# Designing a nanobody against small nuclear ribonucleoprotein E

The target was small nuclear ribonucleoprotein E: MSGRKQQVMVQPINVIFKYLQQRTKIQIWLYDNVDCRLEGRIIGFDEYMNVILDDVEEVFYGKKQSQPRNSLGRILLKGDNITLIQPVV

The starting nanobody, numbered sequentially along its chain, was: QVQLVESGGGLVQAGGSLRLSCAASGSISNILMMGWYRQAPGKQRELVAAISSGGVTFYADSVKGRFTISRDNAKNTVYLQMNSLKPGDTAVYYCNLLDQAYGRIDEYWGQGTQVTVSS

Predicted starting complex, target first:
Amino acid sequence: MSGRKQQVMVQPINVIFKYLQQRTKIQIWLYDNVDCRLEGRIIGFDEYMNVILDDVEEVFYGKKQSQPRNSLGRILLKGDNITLIQPVV
Amino acid sequence: QVQLVESGGGLVQAGGSLRLSCAASGSISNILMMGWYRQAPGKQRELVAAISSGGVTFYADSVKGRFTISRDNAKNTVYLQMNSLKPGDTAVYYCNLLDQAYGRIDEYWGQGTQVTVSS
Repeated sequence: MSGRKQQVMVQPINVIFKYLQQRTKIQIWLYDNVDCRLEGRIIGFDEYMNVILDDVEEVFYGKKQSQPRNSLGRILLKGDNITLIQPVV
Repeated sequence: QVQLVESGGGLVQAGGSLRLSCAASGSISNILMMGWYRQAPGKQRELVAAISSGGVTFYADSVKGRFTISRDNAKNTVYLQMNSLKPGDTAVYYCNLLDQAYGRIDEYWGQGTQVTVSS
């Protein structure tokens, strides 16, 4: 990944597997909501890059950045709603 | 409401083979993923292999080419064929299942089965 622009990026499924394997805390950028990102850990996925996330929080940016994090627990996130997945250090 | 029972562990010499089985029973709705994890004493549990609902398989680098995950959908059973075993494969192996029921995602773990590889 090399661009500054927010673009729809299809993550290779093997990268998703690596995040699951390493129990990496990750951040997900959503396709239709640039003011909100999800943080959590991947605990499962399928070949369509639908992901099962656990310990999920909504984290707010931009106009909503004053809002506190919102805990969502465990969710299934469809791959077509995912713009980008990246680790959180 | 789902139970996972692992079997097939044991003691084997290096270079040998074992086949693990994990039978899922109970109120299974829609299996999203099954996998095998392992944990050696004093180490973190690590994912070894996974199989998606569509049958696509994934492996940790440390086991690629030696281990094969497979599933029998009719029996809700997942297998791990372990070949060319090394002492470093010694661990308790756990089965994991993700099931989607009634808008919820449930995660289940088996009790574990010991695999010991002697040099």

All structures here were modeled, so every effect on binding is a prediction, not a measurement.

1. The replacement S52Y, in CDR2, was predicted to weaken binding sharply. The nanobody's serine had formed a hydrogen bond with target E47, whereas the tyrosine variant could not be placed reliably on the target. A large ring probably did not fit where a short hydroxyl side chain had sat.

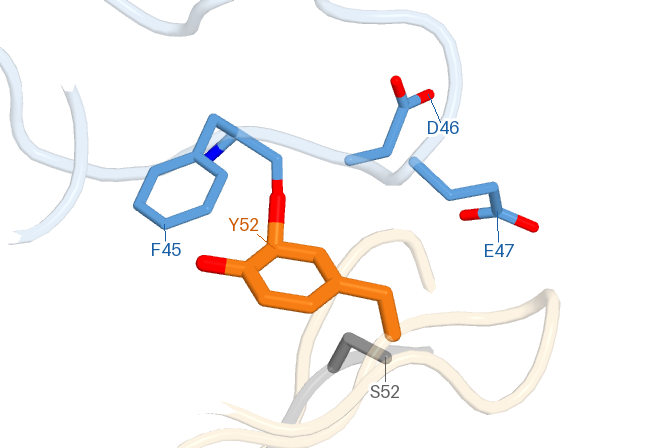
S52Y near target F45, D46 and E47, with the old side chain in gray, the new one in orange and the target's residues in blue. These views use one predicted model apiece and draw its polar contacts as dashes; a bond that most other predictions lack is treated as absent in the text.

2. G55Y, further along CDR2, left computed binding about the same. Neither glycine nor tyrosine made lasting contact with the target, so the ring apparently had room but nothing to grip. The starting design remained the parent sequence.

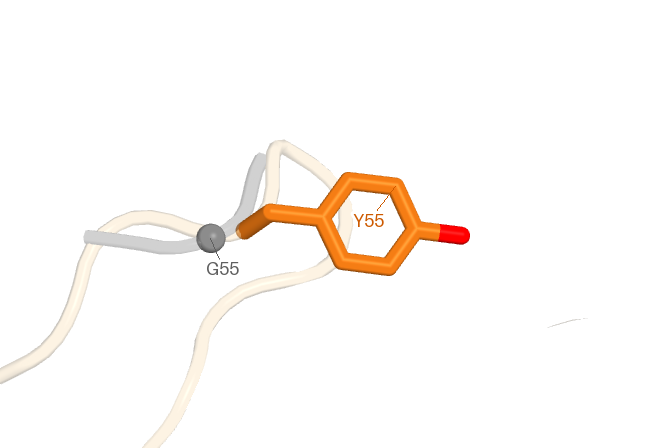
G55Y, with no target residue close enough to be drawn.

3. A50D in CDR2 and L98S in CDR3, made together, were strongly disfavored by the calculation. No dependable binding position emerged. The nanobody's A50 had made no consistent contact, but L98 had rested against target I43 and I52. Losing that hydrophobic contact is a plausible cause, though the added charge may also have been responsible.

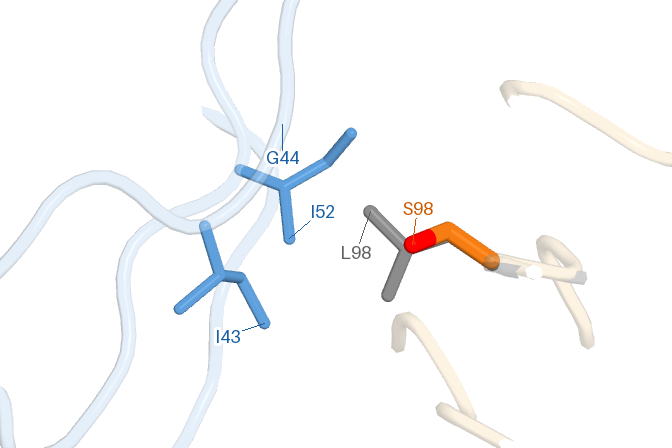
L98S beside target I43, G44 and I52, with the variant laid onto the earlier design's pose.

4. With I105S in CDR3, computed binding went up. The isoleucine had lain against target I52, R74, I75 and L76, with a backbone hydrogen bond to R74, while serine kept only the packing with I52 and R74. Elsewhere, the nanobody's L32 reached target G44 and F45, its G54 gained a backbone hydrogen bond with target E47, and its E107 no longer sat near the like charge of target D54. A smaller side chain may have let the other loops settle better. This became the parent sequence.

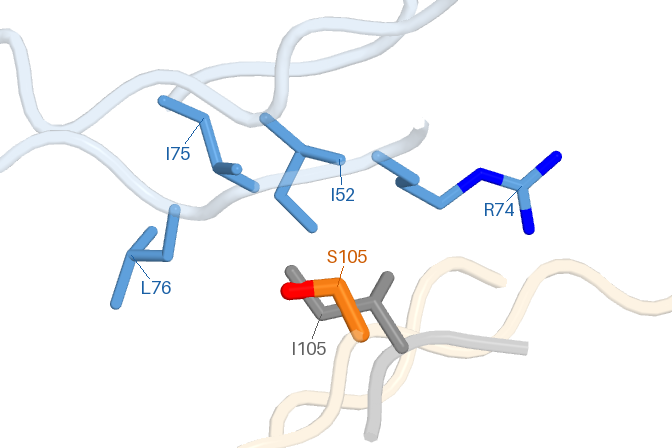
I105S beside target I52, R74, I75 and L76.

5. V56G, in CDR2, was predicted to weaken binding and was dropped. Valine had leaned against target E47. In the variant, the nanobody's G55 and G56 formed backbone hydrogen bonds with that residue, but these apparently did not make up for the lost packing or a more flexible loop.

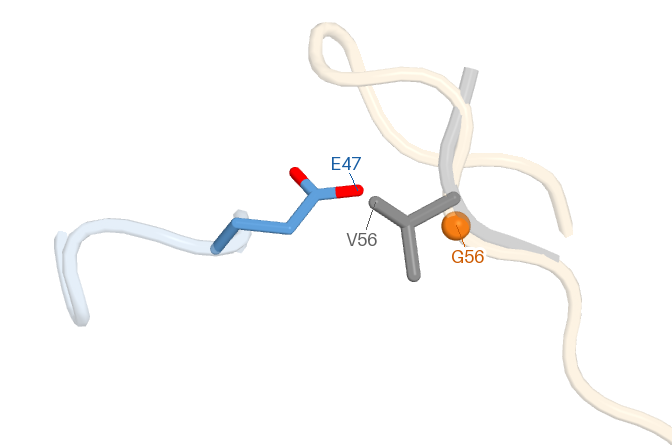
V56G beside target E47.

6. G55Y, repeated on the new parent sequence, made no appreciable difference to predicted binding. Once more, neither residue engaged the target consistently, and the glycine stayed.

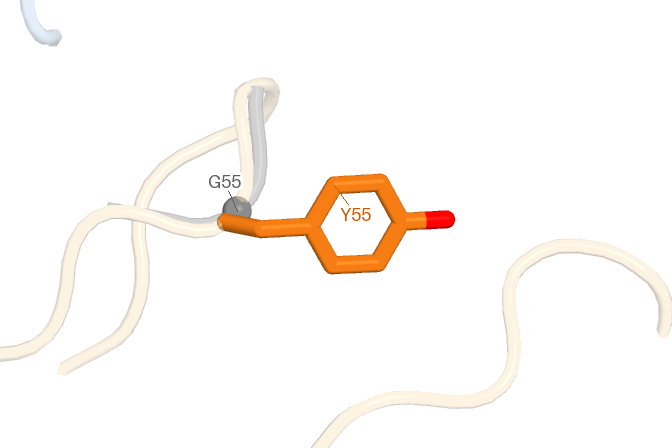
G55Y on the new parent sequence, with no target residue near enough to show.

7. S52D sent computed binding steeply down. The nanobody's serine had nestled against target D46 while hydrogen bonding to E47, and with aspartate the complex could not be modeled reliably. A negative charge beside these acidic residues would probably be repelled. Given the tyrosine result, the site seemed sensitive to size as well as charge.

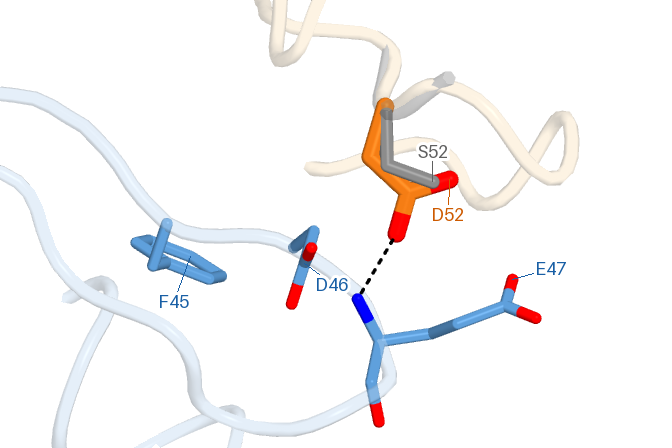
S52D near target F45, D46 and E47.

8. The calculation strongly disfavored G54F. The nanobody's glycine had shared a backbone hydrogen bond with target E47, but the phenylalanine variant had no well-defined placement. Glycine allows backbone angles that other residues resist, so this CDR2 turn may have needed either that freedom or the empty space.

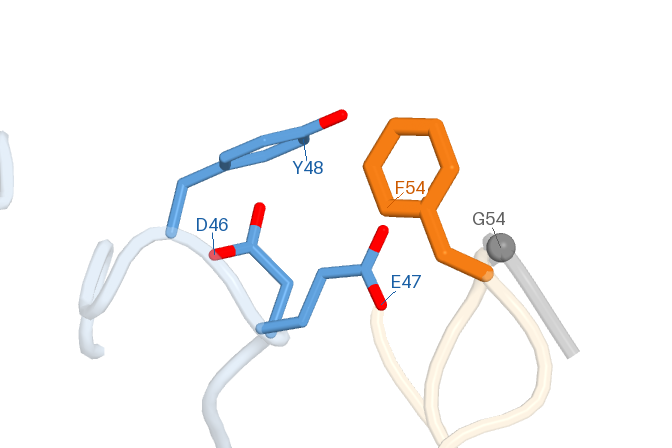
G54F near target D46, E47 and Y48.

9. The CDR3 pair S105G and D106Y was predicted to strengthen binding. Where serine had pressed against target I52 and R74, glycine only grazed those residues and L76. Position 106 traded a faint contact with target R74 for an equally faint one with I52, and the nanobody's E107 came to rest against target I43. The loop may have sat more comfortably, though this trial alone could not divide the credit. Both replacements entered the parent sequence.

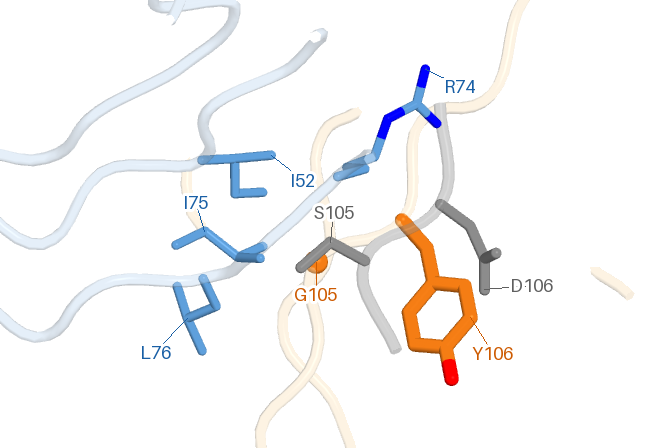
S105G and D106Y near target I52, R74, I75 and L76.

10. S53G, in CDR2, was favored by the calculation and carried forward. Serine had only brushed target D46 and E47, and glycine made no lasting contact. The nanobody also lost the contact between its framework L47 and target Q21, along with the backbone hydrogen bond between its G54 and target E47. The contacts did not explain the gain, although glycine may have eased strain in the turn.

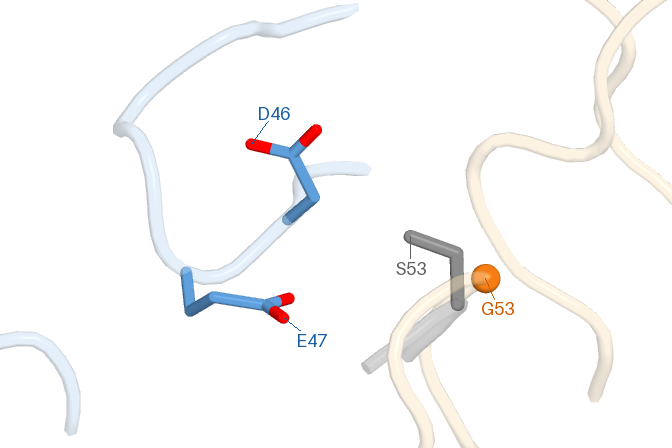
S53G near target D46 and E47.

11. Computed binding went down with G105S, which put the serine back. It sat more firmly against target I52 and R74 than glycine had, but the nanobody's L32 lost touch with target N50, and its E107 with target I43. This isolated a preference for glycine at 105 in this parent sequence, perhaps because even a small side chain held other residues away. Glycine was kept.

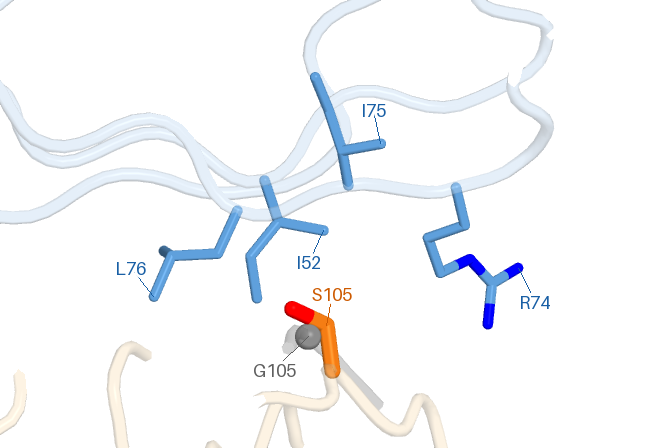
G105S beside target I52, R74, I75 and L76.

12. For G103N, in CDR3, predicted binding was essentially unchanged. Both residues merely skimmed target L76. A new hydrogen bond between the nanobody's framework Q44 and target R23 brought no evident benefit, and the replacement was not adopted.

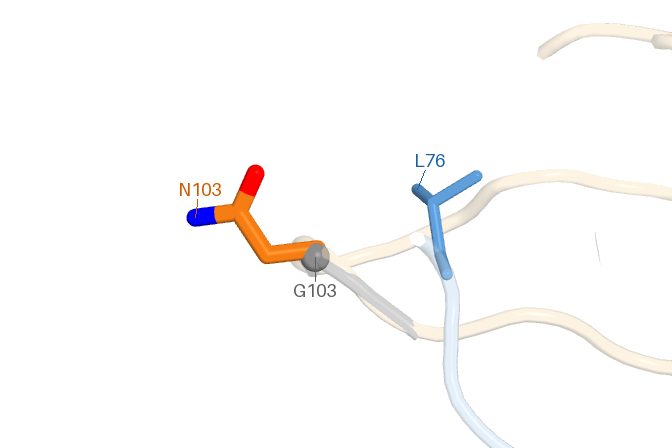
G103N near target L76.

13. Y106F was neither favored nor disfavored by the calculation. Both rings made only glancing contact with target I52, which suggested that the tyrosine's hydroxyl contributed little. The parent sequence kept Y106.

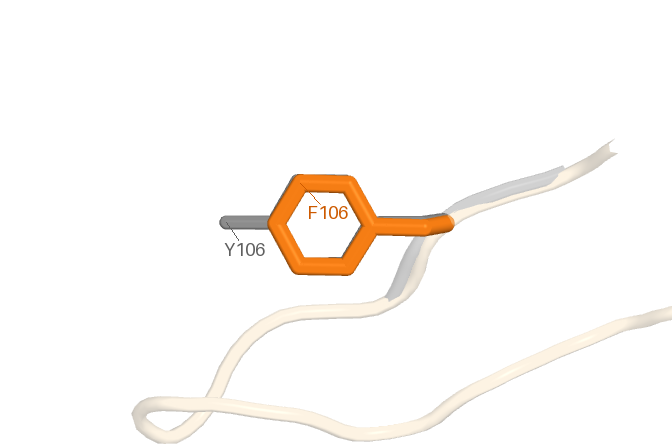
Y106F, with no target residue within drawing range.

14. Combining F58I in CDR2 with G105F in CDR3 was predicted to weaken binding greatly. Isoleucine still met target I13, F17 and F45, as F58 had, while F105 restored the contacts of the original I105, including the backbone hydrogen bond to target R74. However, the nanobody shifted. Its L32 lost target G44, F45 and D46, while its M33, Y37 and Q44 picked up target G44, R23 and Q22, respectively. Harm from bulk at 105 would fit the earlier trials, but the loss of the ring at 58 could also have mattered.

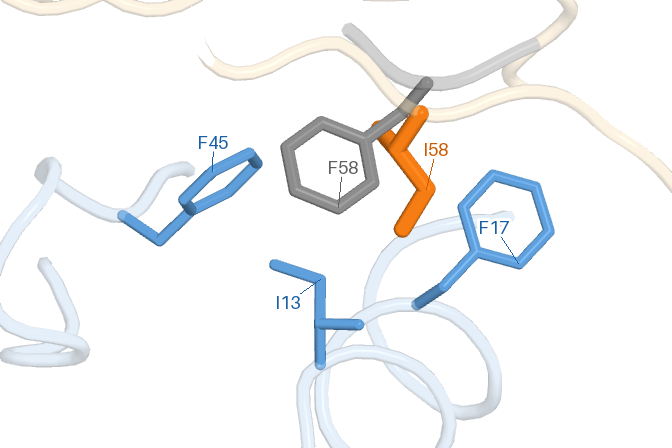
F58I beside target I13, F17 and F45.

15. With S52K and G54R together, computed binding went far down. The nanobody's S52 had sat against target D46 and hydrogen bonded to E47, which G54 touched lightly. The variant had no reliable placement. Positive charges might seem suited to this acidic loop, but both side chains are long, and tyrosine at 52 and phenylalanine at 54 had each fared badly. Crowding was a likely cause, though neither replacement was tested alone.

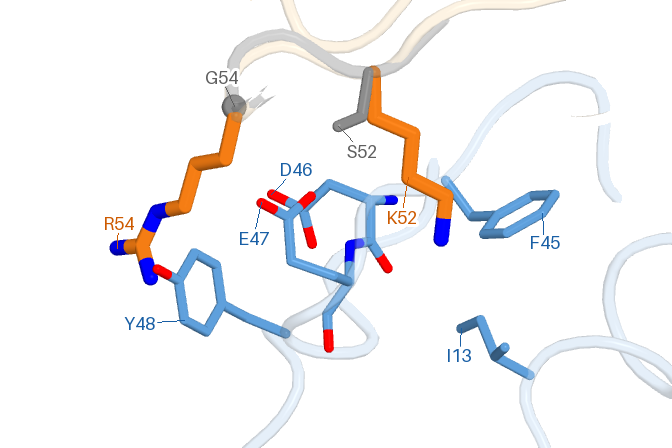
S52K and G54R near target I13, F45, D46, E47 and Y48, with the variant laid onto the earlier design's pose.

16. M33Y, in CDR1, was heavily disfavored by the calculation. Methionine had lain against target F45, and with tyrosine the model found no convincing arrangement of the complex. A slim, flexible side chain could probably adapt to a space too tight for a rigid ring with a polar tip.

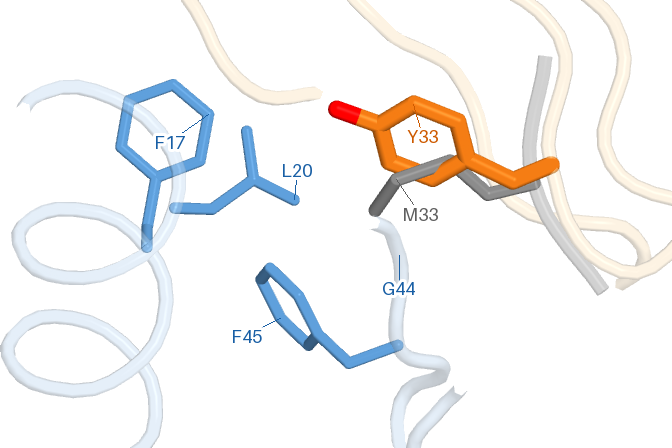
M33Y near target F17, L20, G44 and F45.

17. R104P, in CDR3, was predicted to weaken binding by a wide margin. Arginine had only grazed target L76, and proline did little more, brushing R74 and L76. The nanobody's E107 moved away from the like charge of target D54 but also lost its contact with target I43. Proline's constrained backbone may have distorted the loop, although these modest contact changes did not account for so large a drop.

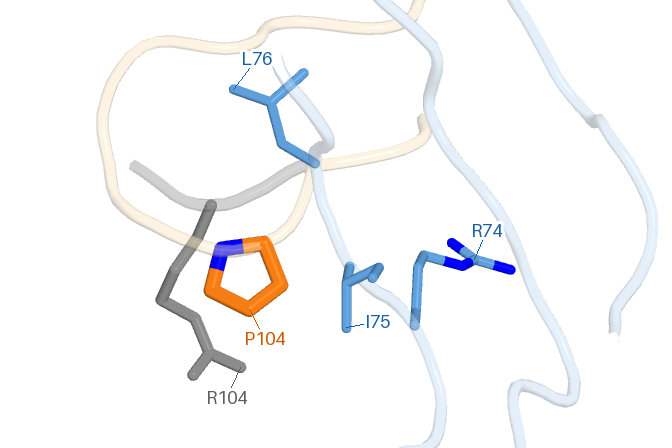
R104P near target R74, I75 and L76.

The best design overall came from trial 10 and differed from the start by S53G, I105G and D106Y. It was predicted to bind far more strongly than the starting nanobody, with a confidently modeled interface.

Its sequence was: QVQLVESGGGLVQAGGSLRLSCAASGSISNILMMGWYRQAPGKQRELVAAISGGGVTFYADSVKGRFTISRDNAKNTVYLQMNSLKPGDTAVYYCNLLDQAYGRGYEYWGQGTQVTVSS

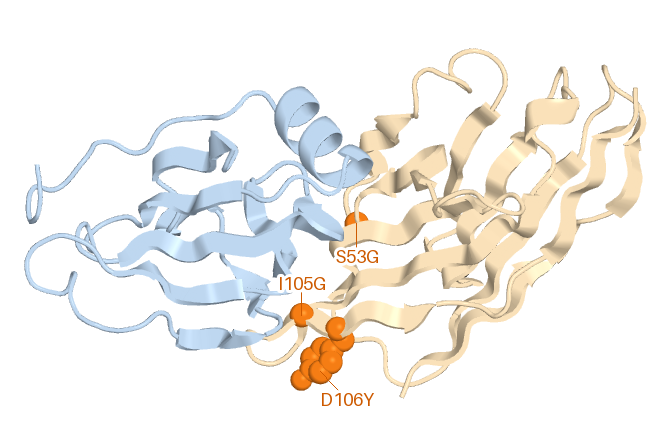
The final complex, with the target in pale blue, the nanobody in pale orange and the side chains that differ from the start as orange spheres.

The predictions favor a hydrophobic core at this interface. In the best design, the nanobody's L32 lay across target G44, F45, D46, N50 and I52, and its M33 met target F45. Its F58 covered target I13, F17 and F45, its L47 met target F17 and L20, and its L98 met target I43 and I52. At the edge, the nanobody's Q100 rested against target L76, and its E107 touched target I43 and formed a salt bridge with R74, despite lying near D54. Of these positions, only 33 was changed alone, and methionine was preferred to tyrosine.

Facing target D46 and E47, the calculations favor a compact CDR2, with a small, neutral hydrogen-bonding serine at 52, glycines at 53 and 54, and valine at 56 for packing. In CDR3 they favor glycine at 105, even though larger residues made more contact there, and accept either tyrosine or phenylalanine at 106. Positions 55 and 103 tolerated the replacements tried. The predictions argue against bulk or charge at 52, large side chains at 54, glycine at 56 and proline at 104, and suggest caution over a charge at 50 or a polar residue at 98.